Interviewer: The target is endoribonuclease YbeY from Polynucleobacter.

Its sequence is: MPSQKYLVNTQFASTAIQNKWEPLLANAQLKKWIKAACKLPFEFTLRLVNAKEGLALNQAYRDGDHATNILTFSLNDEDSDLTKDTILADFVFCMPVIEKEAKAQGKEVLHHFIHLLVHGVLHAQGFDHEDPIEAEAMEALEIAILHRLKLENPYI

The starting minibinder is: MLSRSEKRRVRKIIRKLWERADENPKIIKVIKFLRDTALGVKGPEPPSEELIEEVEEALDPEERELLKELVEEARA

The predicted pose of the binder on its target:
């Protein structure tokens, strides 16, 4: 039995989140965006949450005092090329934070969401942005990916 | 570090735990423990027994057994 090569499991944390976002975030559409950023097989879970859950998760995980736009949980072994044929990761998106950021930046909310998704998918593959050189390289790759998706440069 | 098969079993548990995160955000501590264990991080702090009992409600018997096994190994 051939195995699925590209799997996305989407969780909407409430009916309100689901009603608002599911029409824009169909599974096939999510896969299209992710495939632009990830050429390897993948199994991802995308959980979309409200501000209350986003804050509570960040408090429990990092002792943070506010919700963040995205939390990323990668489950990949960096030391074995032979065991790295599928990228495994979970992403939690705090939709009200993403909406607020998009409004503050004068961007469409969906565009900002896609950028954050691409960012998280690159991170899950081992791209790093902790030093300035790696940050510039990762940013350039994000711009190129978004351009192929017909989206404008998010760093202007 | 867990085998690839064991990592996939752990991932199924993690997905189920995410579904309960709105009611009990401390579940993320179990998720972190499972991720760290799967990746071979040395000395991961196992969750409290109370928290483990709470998350077991979301798991089937096979998943519960795997979680218990990993917690026991971490405490050994």
């Amino acid at each position: 039995m051939p195995s699925q090569k590209y799997l996305v499991n989407t969780q909407f944390a409430s009916t309100a989140i689901q009603n608002k976002w599911e029409p824009l975030l169909a599974n096939a559409q999510l896969k299209k965006w992710i495939k632009a950023a990830c050429k390897l097989p993948f199994e991802f879970t995308l959980r979309l949450v409200n501000a209350k859950e986003g804050l509570a998760l960040n408090q429990a995980y990092r002792d943070g005092d506010h919700a963040t736009n995205i939390l990323t949980f990668s489950l990949n072994d960096e030391d074995s090329d032979l065991t790295k044929d599928t990228i495994l990761a979970d992403f939690v998106f705090c939709m009200p934070v993403i909406e607020k950021e998009a409004k503050a930046q004068g961007k469409e909310v969906l565009h900002h969401f896609i950028h954050l998704l691409v960012h998280g998918v690159l991170h899950a593959q081992g791209f790093d942005h902790e030093d300035p050189i790696e940050a510039e390289a990762m940013e350039a790759l994000e711009i190129a990916i978004l351009h192929r998706l017909k989206l404008e440069n998010p760093y202007i | 570090m867990l085998s690839r098969s064991e990592k996939r079993r752990v991932r199924k548990i993690i997905r189920k735990l995410w579904e309960r995160a709105d009611e009990n955000p401390k579940i993320i501590k179990v998720i972190k423990f499972l991720r760290d264990t799967a990746l071979g991080v040395k000395g991961p702090e196992p969750p409290s027994e109370e928290l483990i009992e709470e998350v077991e409600e979301a798991l089937d018997p096979e998943e519960r057994e795997l979680l218990k096994e990993l917690v026991e190994e971490a405490r050994a």

Designer: All structures and outcomes here are computed predictions, with no experimental confirmation.

Interviewer: What happens with K to F at position 26 of the binder?

Designer: Predicted affinity falls sharply. K26, in the second helix, only grazes the target's A60, yet the mutant cannot be placed reliably on the target. So slight a contact doesn't explain the loss.

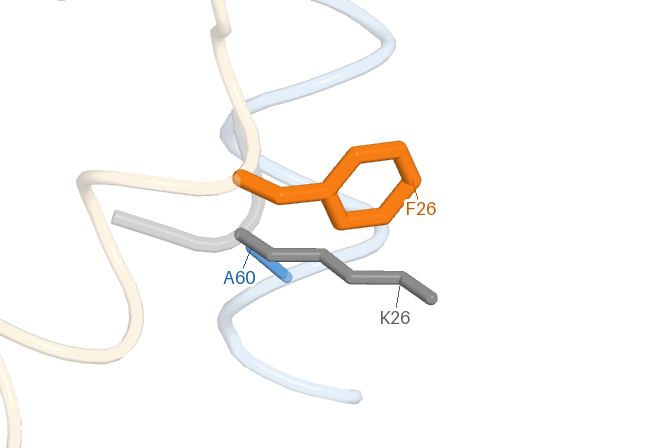
K to F at position 26 near target A60, with the old side chain gray, the new one orange and target residues blue. Each close-up shows one of several predicted models, with close polar atoms joined by dashes; the discussion ignores those that don't recur across predictions.

Interviewer: And R to Y at position 11?

Designer: It is expected to hurt badly. From the first helix, R11 hydrogen-bonds to the target's T45 and the backbone of E43 and A89, rests against L75 and forms a salt bridge with D90. The mutant has no dependable pose, probably because a rigid, neutral ring cannot reproduce that network.

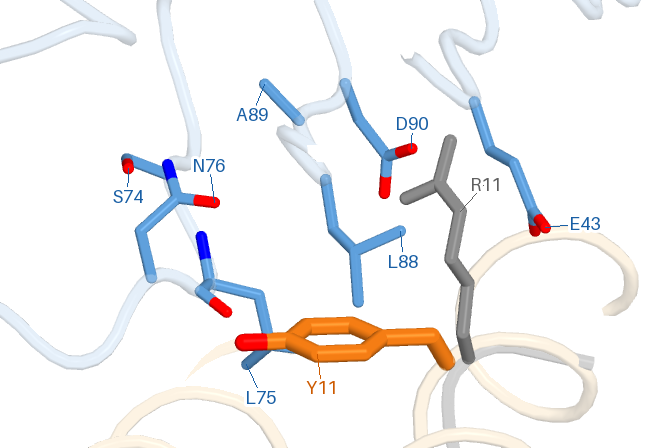
R to Y at position 11, overlaid on the parent's pose, near target E43, L75, A89 and D90.

Interviewer: What about D to Y at position 22?

Designer: That is predicted to be harmful. D22, in the first helix, just brushes the target's A13, R47 and E53. With tyrosine the binder's placement becomes uncertain, and the contacts offer no clear reason.

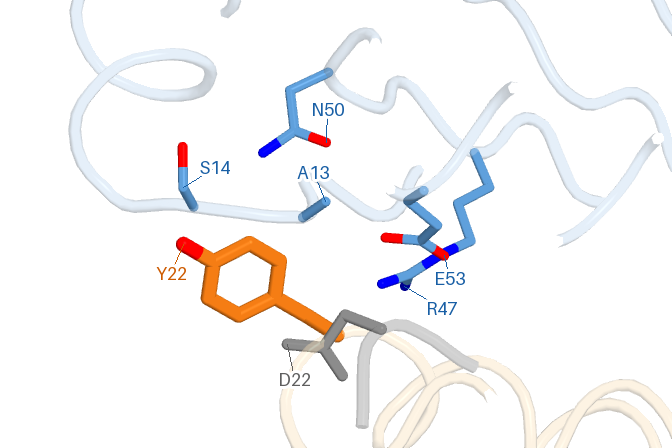
D to Y at position 22, near target A13, R47 and E53.

Interviewer: M to K at position 1?

Designer: Predicted affinity falls. M1, at the binder's tip, lies against the target's loop residue D77. Lysine could in principle pair with that acid, but no trustworthy pose emerges to support the idea.

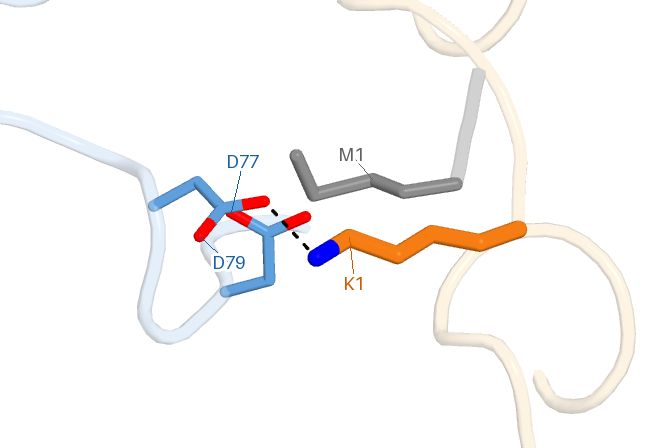
M to K at position 1, near target D77 and D79.

Interviewer: How does R to Y at position 35 fare?

Designer: Predicted affinity rises greatly, and this mutant replaces the start as the parent sequence. R35, in the second helix, sits against the target's F73 and L75. Tyrosine keeps those contacts while also touching and hydrogen-bonding to the target's D90. Its ring plausibly suits the hydrophobic patch, and its hydroxyl the neighbouring acid.

The binder shifts as well. Its R4 now meets the target's L88 and bonds to the T86 backbone, and its K7 bonds to the backbone of target L75. Meanwhile, its W18 leaves target F73 and D90.

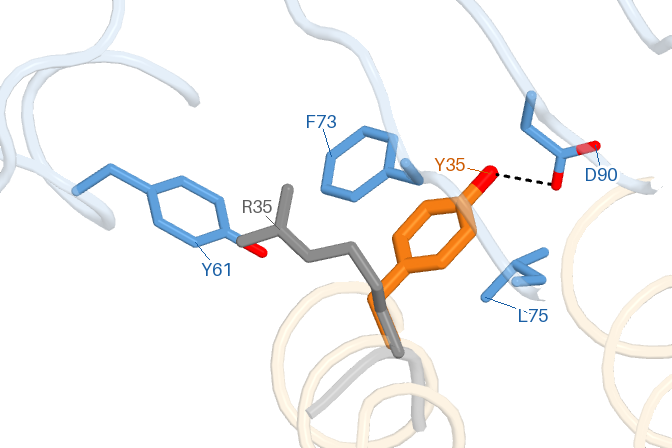
R to Y at position 35, with the old binder overlaid on the new pose, near target F73, L75 and D90.

Interviewer: From that parent, what does R to E at position 11 do?

Designer: It is predicted to be very harmful. Glutamate hydrogen-bonds to the target's T45, but gives up arginine's backbone bonds to E43 and A89 and its salt bridges with E43 and D90. It also brings negative charge close to target D90, which likely repels it. The binder's Y35 and L39 lose touch with target L75.

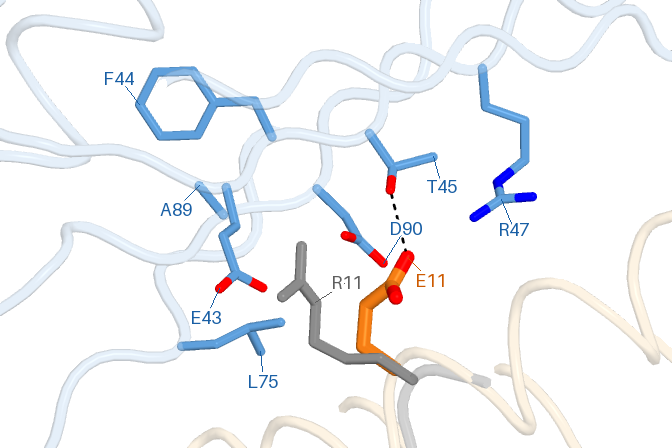
R to E at position 11, near target E43, T45, A89 and D90.

Interviewer: And K to V at position 32?

Designer: Predicted affinity is about the same, so the parent sequence stays. Either residue reaches from the second helix to the target's A60 and Y61, suggesting that this contact relies on hydrocarbon more than charge.

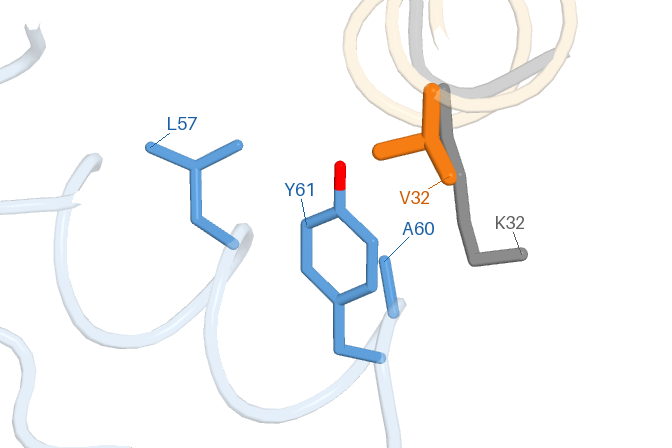
K to V at position 32, near target A60 and Y61.

Interviewer: What about Y to N at position 35 together with D to E at position 36?

Designer: The pair is expected to hurt severely, and it yields no reliable pose. Asparagine lacks the ring that covers the target's F73 and L75, and may be too short to reach D90. The binder's D36 only skims target Y61. Losing tyrosine seems the likelier cause, but this mutant doesn't separate the changes.

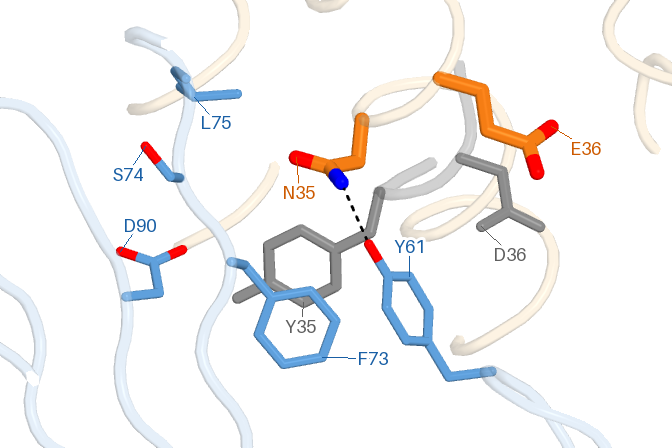
Y to N at position 35 and D to E at position 36, near target Y61, F73, L75 and D90.

Interviewer: D to R at position 22, with I to V at position 28?

Designer: Together they are predicted to be harmless, but they are not kept. Arginine leans on the target's A13, dropping both a hydrogen bond to N50 and a like-charge approach to E53, effects that may cancel. In the second helix, valine preserves isoleucine's contacts with target A56 and L57.

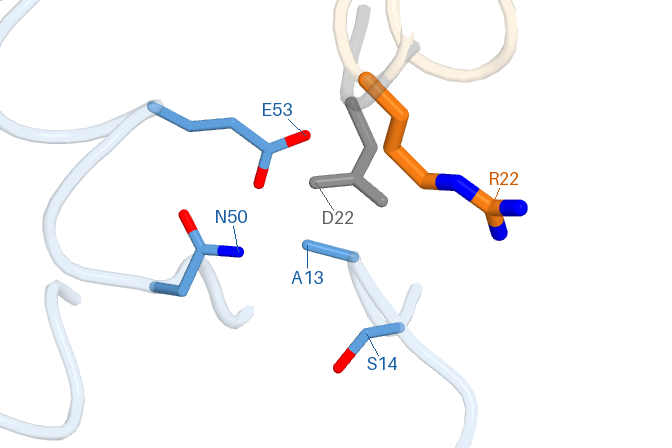
D to R at position 22, near target A13, N50 and E53.

Interviewer: How about K to R at position 32, plus D to E at position 36?

Designer: Predicted affinity falls. Arginine meets the target's A60 and Y61 as lysine does, while the acid at binder position 36 trades a faint contact with target Y61 for one with A60. These small differences leave the drop unexplained.

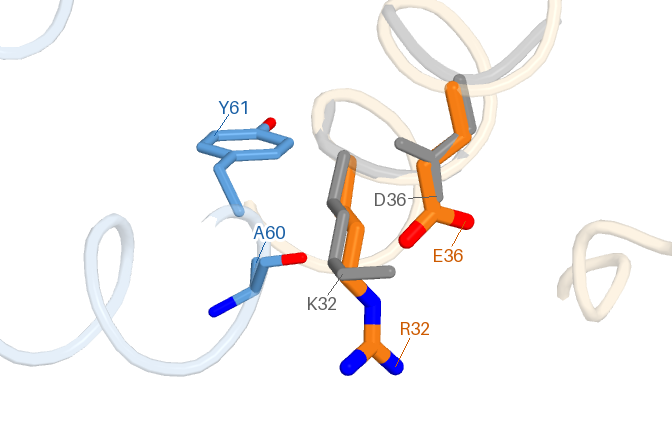
K to R at position 32 and D to E at position 36, near target A60 and Y61.

Interviewer: And I to K at position 28?

Designer: That is expected to hurt. Isoleucine nestles against A56 and L57 on a target helix, whereas lysine scarcely reaches E53, so the charged side chain seems a poor substitute on this nonpolar patch. The binder's W18 also loses a backbone hydrogen bond with target R47, and its Y35 exchanges target L75 for Y61.

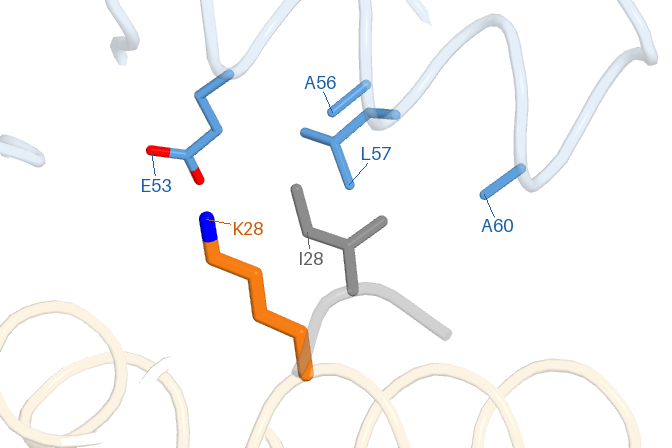
I to K at position 28, near target E53, A56 and L57.

Interviewer: What does D to E at position 36 do alone?

Designer: It is predicted to be harmful. Aspartate's marginal contact with target Y61 disappears, and glutamate finds no lasting partner. That hardly explains the result, but the change may contribute to the losses in both pairs containing it.

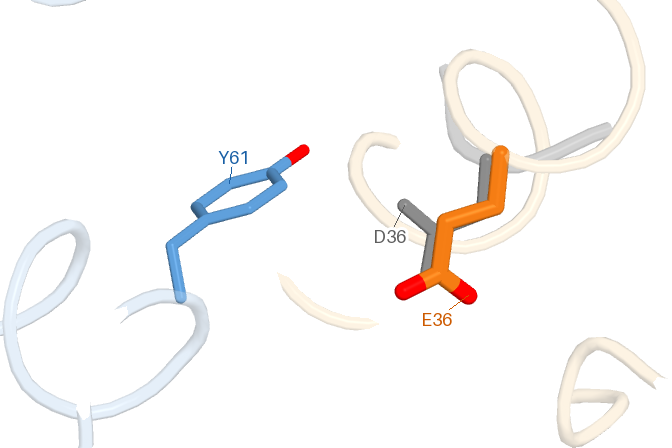
D to E at position 36, near target Y61.

Interviewer: I to A at position 28?

Designer: Predicted affinity falls. Alanine still touches the target's L57 but no longer A56. Since valine reaches both, the position appears to need some hydrophobic bulk.

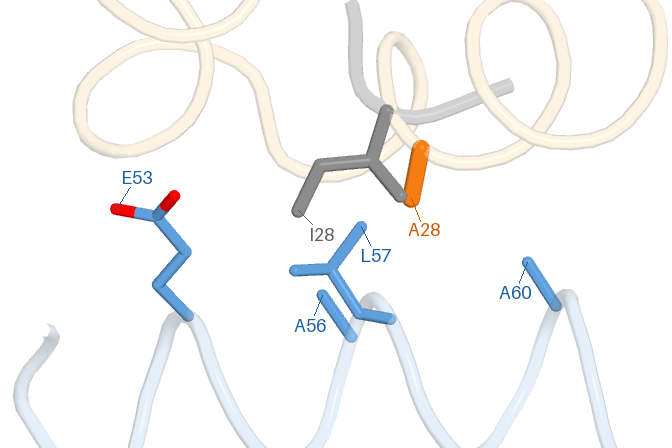
I to A at position 28, near target A56 and L57.

Interviewer: What happens with R to Q at position 11?

Designer: This change is expected to hurt. Glutamine retains the backbone bonds to the target's E43 and A89 and hydrogen-bonds to D90, but being neutral, it cannot form salt bridges. The binder's R15 also comes away from target T45. Either loss might matter in this parent.

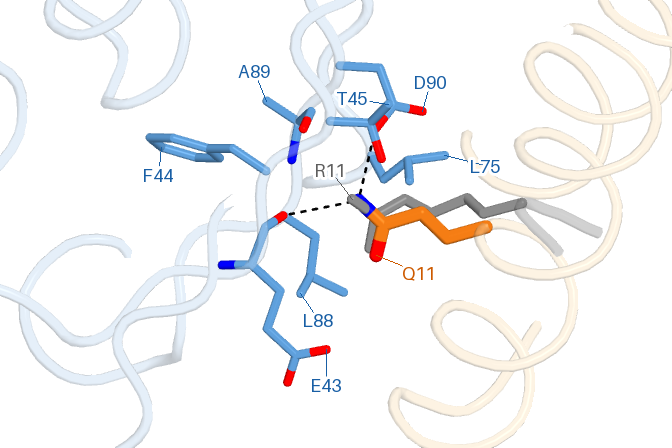
R to Q at position 11, near target E43, T45, A89 and D90.

Interviewer: And P to Y at position 25?

Designer: It is predicted to be harmless, and the parent sequence is unchanged. Proline, early in the second helix, hardly meets the target's K52, while tyrosine lies across K52, E53 and A56. The added contact brings no clear predicted benefit.

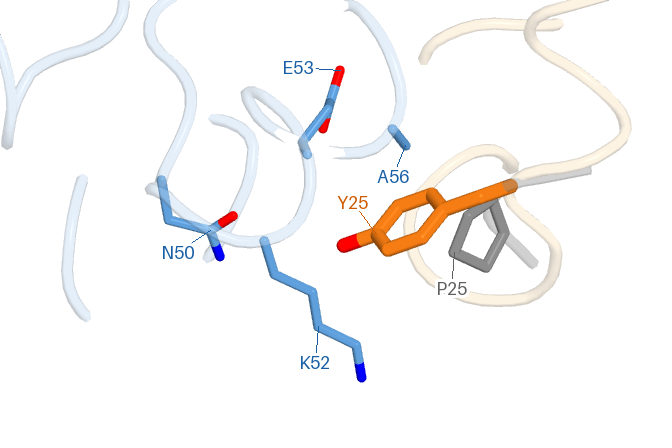
P to Y at position 25, near target K52, E53 and A56.

Interviewer: Y to I at position 35?

Designer: Predicted affinity falls steeply. Isoleucine contacts the target's Y61 and F73, but loses L75 and the hydrogen bond to D90. The binder's W18 also leaves target L57 and touches target Q11. Hydrophobicity alone apparently cannot replace tyrosine's reach and hydroxyl.

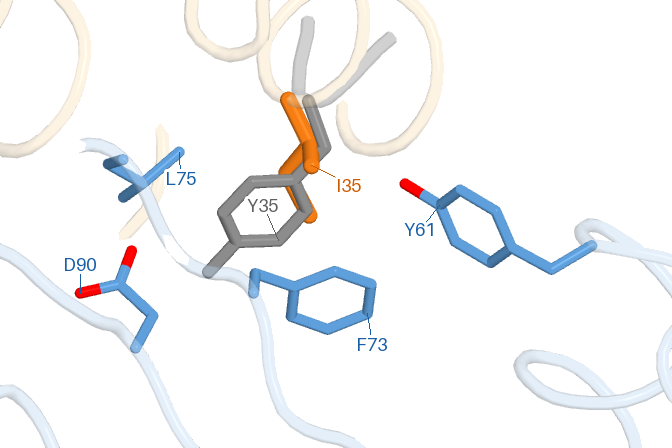
Y to I at position 35, near target Y61, F73, L75 and D90.

Interviewer: What about A to F at position 21?

Designer: That is predicted to be helpful, and it joins Y35 in the parent sequence. Alanine, in the first helix, only grazes the target's E53. Phenylalanine spreads over K52, E53 and A56, probably covering their hydrocarbon portions. The binder also gains hydrogen bonds from E19 to target Q11 and from D36 to target Y61, and its D22 no longer sits close to the like charge of target E53.

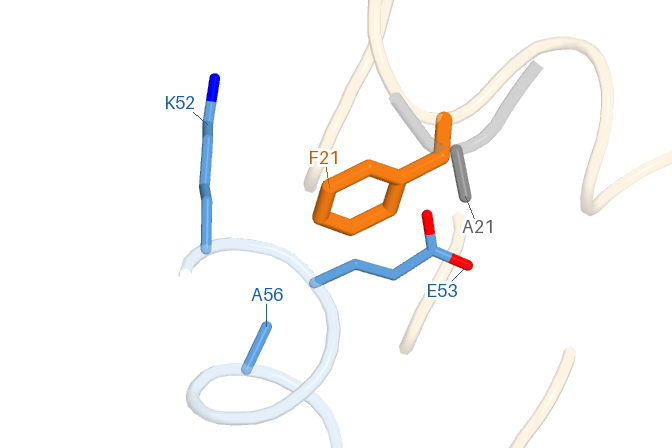
A to F at position 21, near target K52, E53 and A56.

Interviewer: How does S to E at position 5 fare with R to Q at position 11?

Designer: Predicted affinity rises, and both changes enter the parent sequence. Position 5, in the first helix, has no stable target contact before or after. Glutamine again keeps the backbone bonds to target E43 and A89 and hydrogen-bonds to D90, without salt bridges.

This time the binder's R15 gains contact with target N9 and a hydrogen bond to T45, and its R8 meets target L88. In exchange, its R4 loses a salt bridge to target D77, and its K7 and W18 lose hydrogen bonds with target N76 and R47. Glutamine alone is predicted to be harmful in the earlier parent, so the difference may lie with the binder's E5, F21 or both.

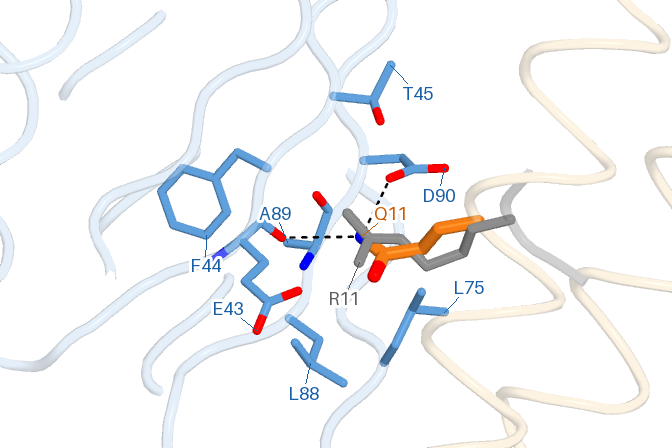
R to Q at position 11, near target E43, L75, A89 and D90.

Interviewer: And I to L at position 28, with Y to R at position 35?

Designer: The combination is predicted to be very harmful, leaving the pose unresolved. Arginine removes the ring against target F73 and the hydroxyl bonded to D90, while leucine reshapes the side chain facing target A56 and L57. Earlier mutants point to losing tyrosine, though leucine may share the blame.

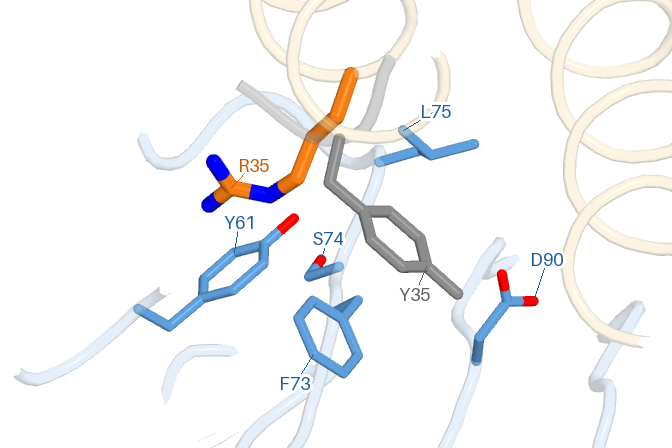
Y to R at position 35, near target F73, L75 and D90.

Interviewer: Which design comes out best overall?

Designer: The one with S to E at position 5, R to Q at position 11, A to F at position 21 and R to Y at position 35. Its predicted affinity is far above the start's, and its interface is modelled with confidence.

Its sequence is: MLSREEKRRVQKIIRKLWERFDENPKIIKVIKFLYDTALGVKGPEPPSEELIEEVEEALDPEERELLKELVEEARA

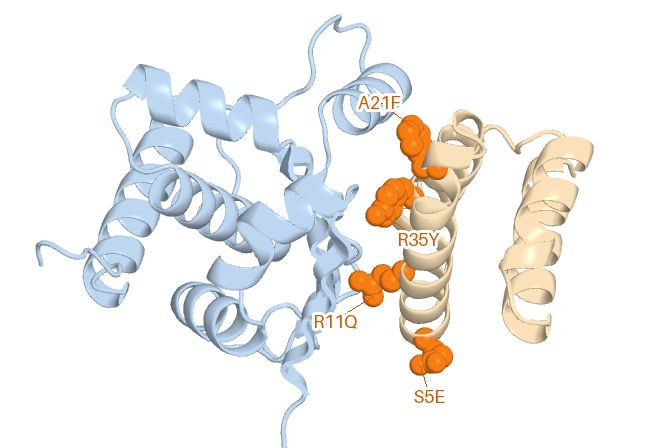
The whole final complex, with the target pale blue, the binder pale orange and side chains that differ from the start as orange spheres.

Interviewer: So what does this target want from a binder?

Designer: The predictions most clearly favor tyrosine at position 35, with its ring on target F73 and its hydroxyl at D90. At position 11 they favor a flexible hydrogen-bond donor for the backbone of target E43 and A89: arginine, or glutamine when the binder also has E5 and F21.

Against the target's helix, they favor phenylalanine at 21 and a branched hydrophobic residue at 28, while 32 accepts lysine or valine. The binder's R4, K7, R8, R15, W18, E19 and L39 also contribute contacts, though no mutant tests them.

The predictions argue against arginine or isoleucine at 35, glutamate or tyrosine at 11, and lysine or alanine at 28. They also favor keeping the binder's M1, K26 and D36 over the replacements tried, and avoiding tyrosine at 22, so a position with little contact is not necessarily free to change.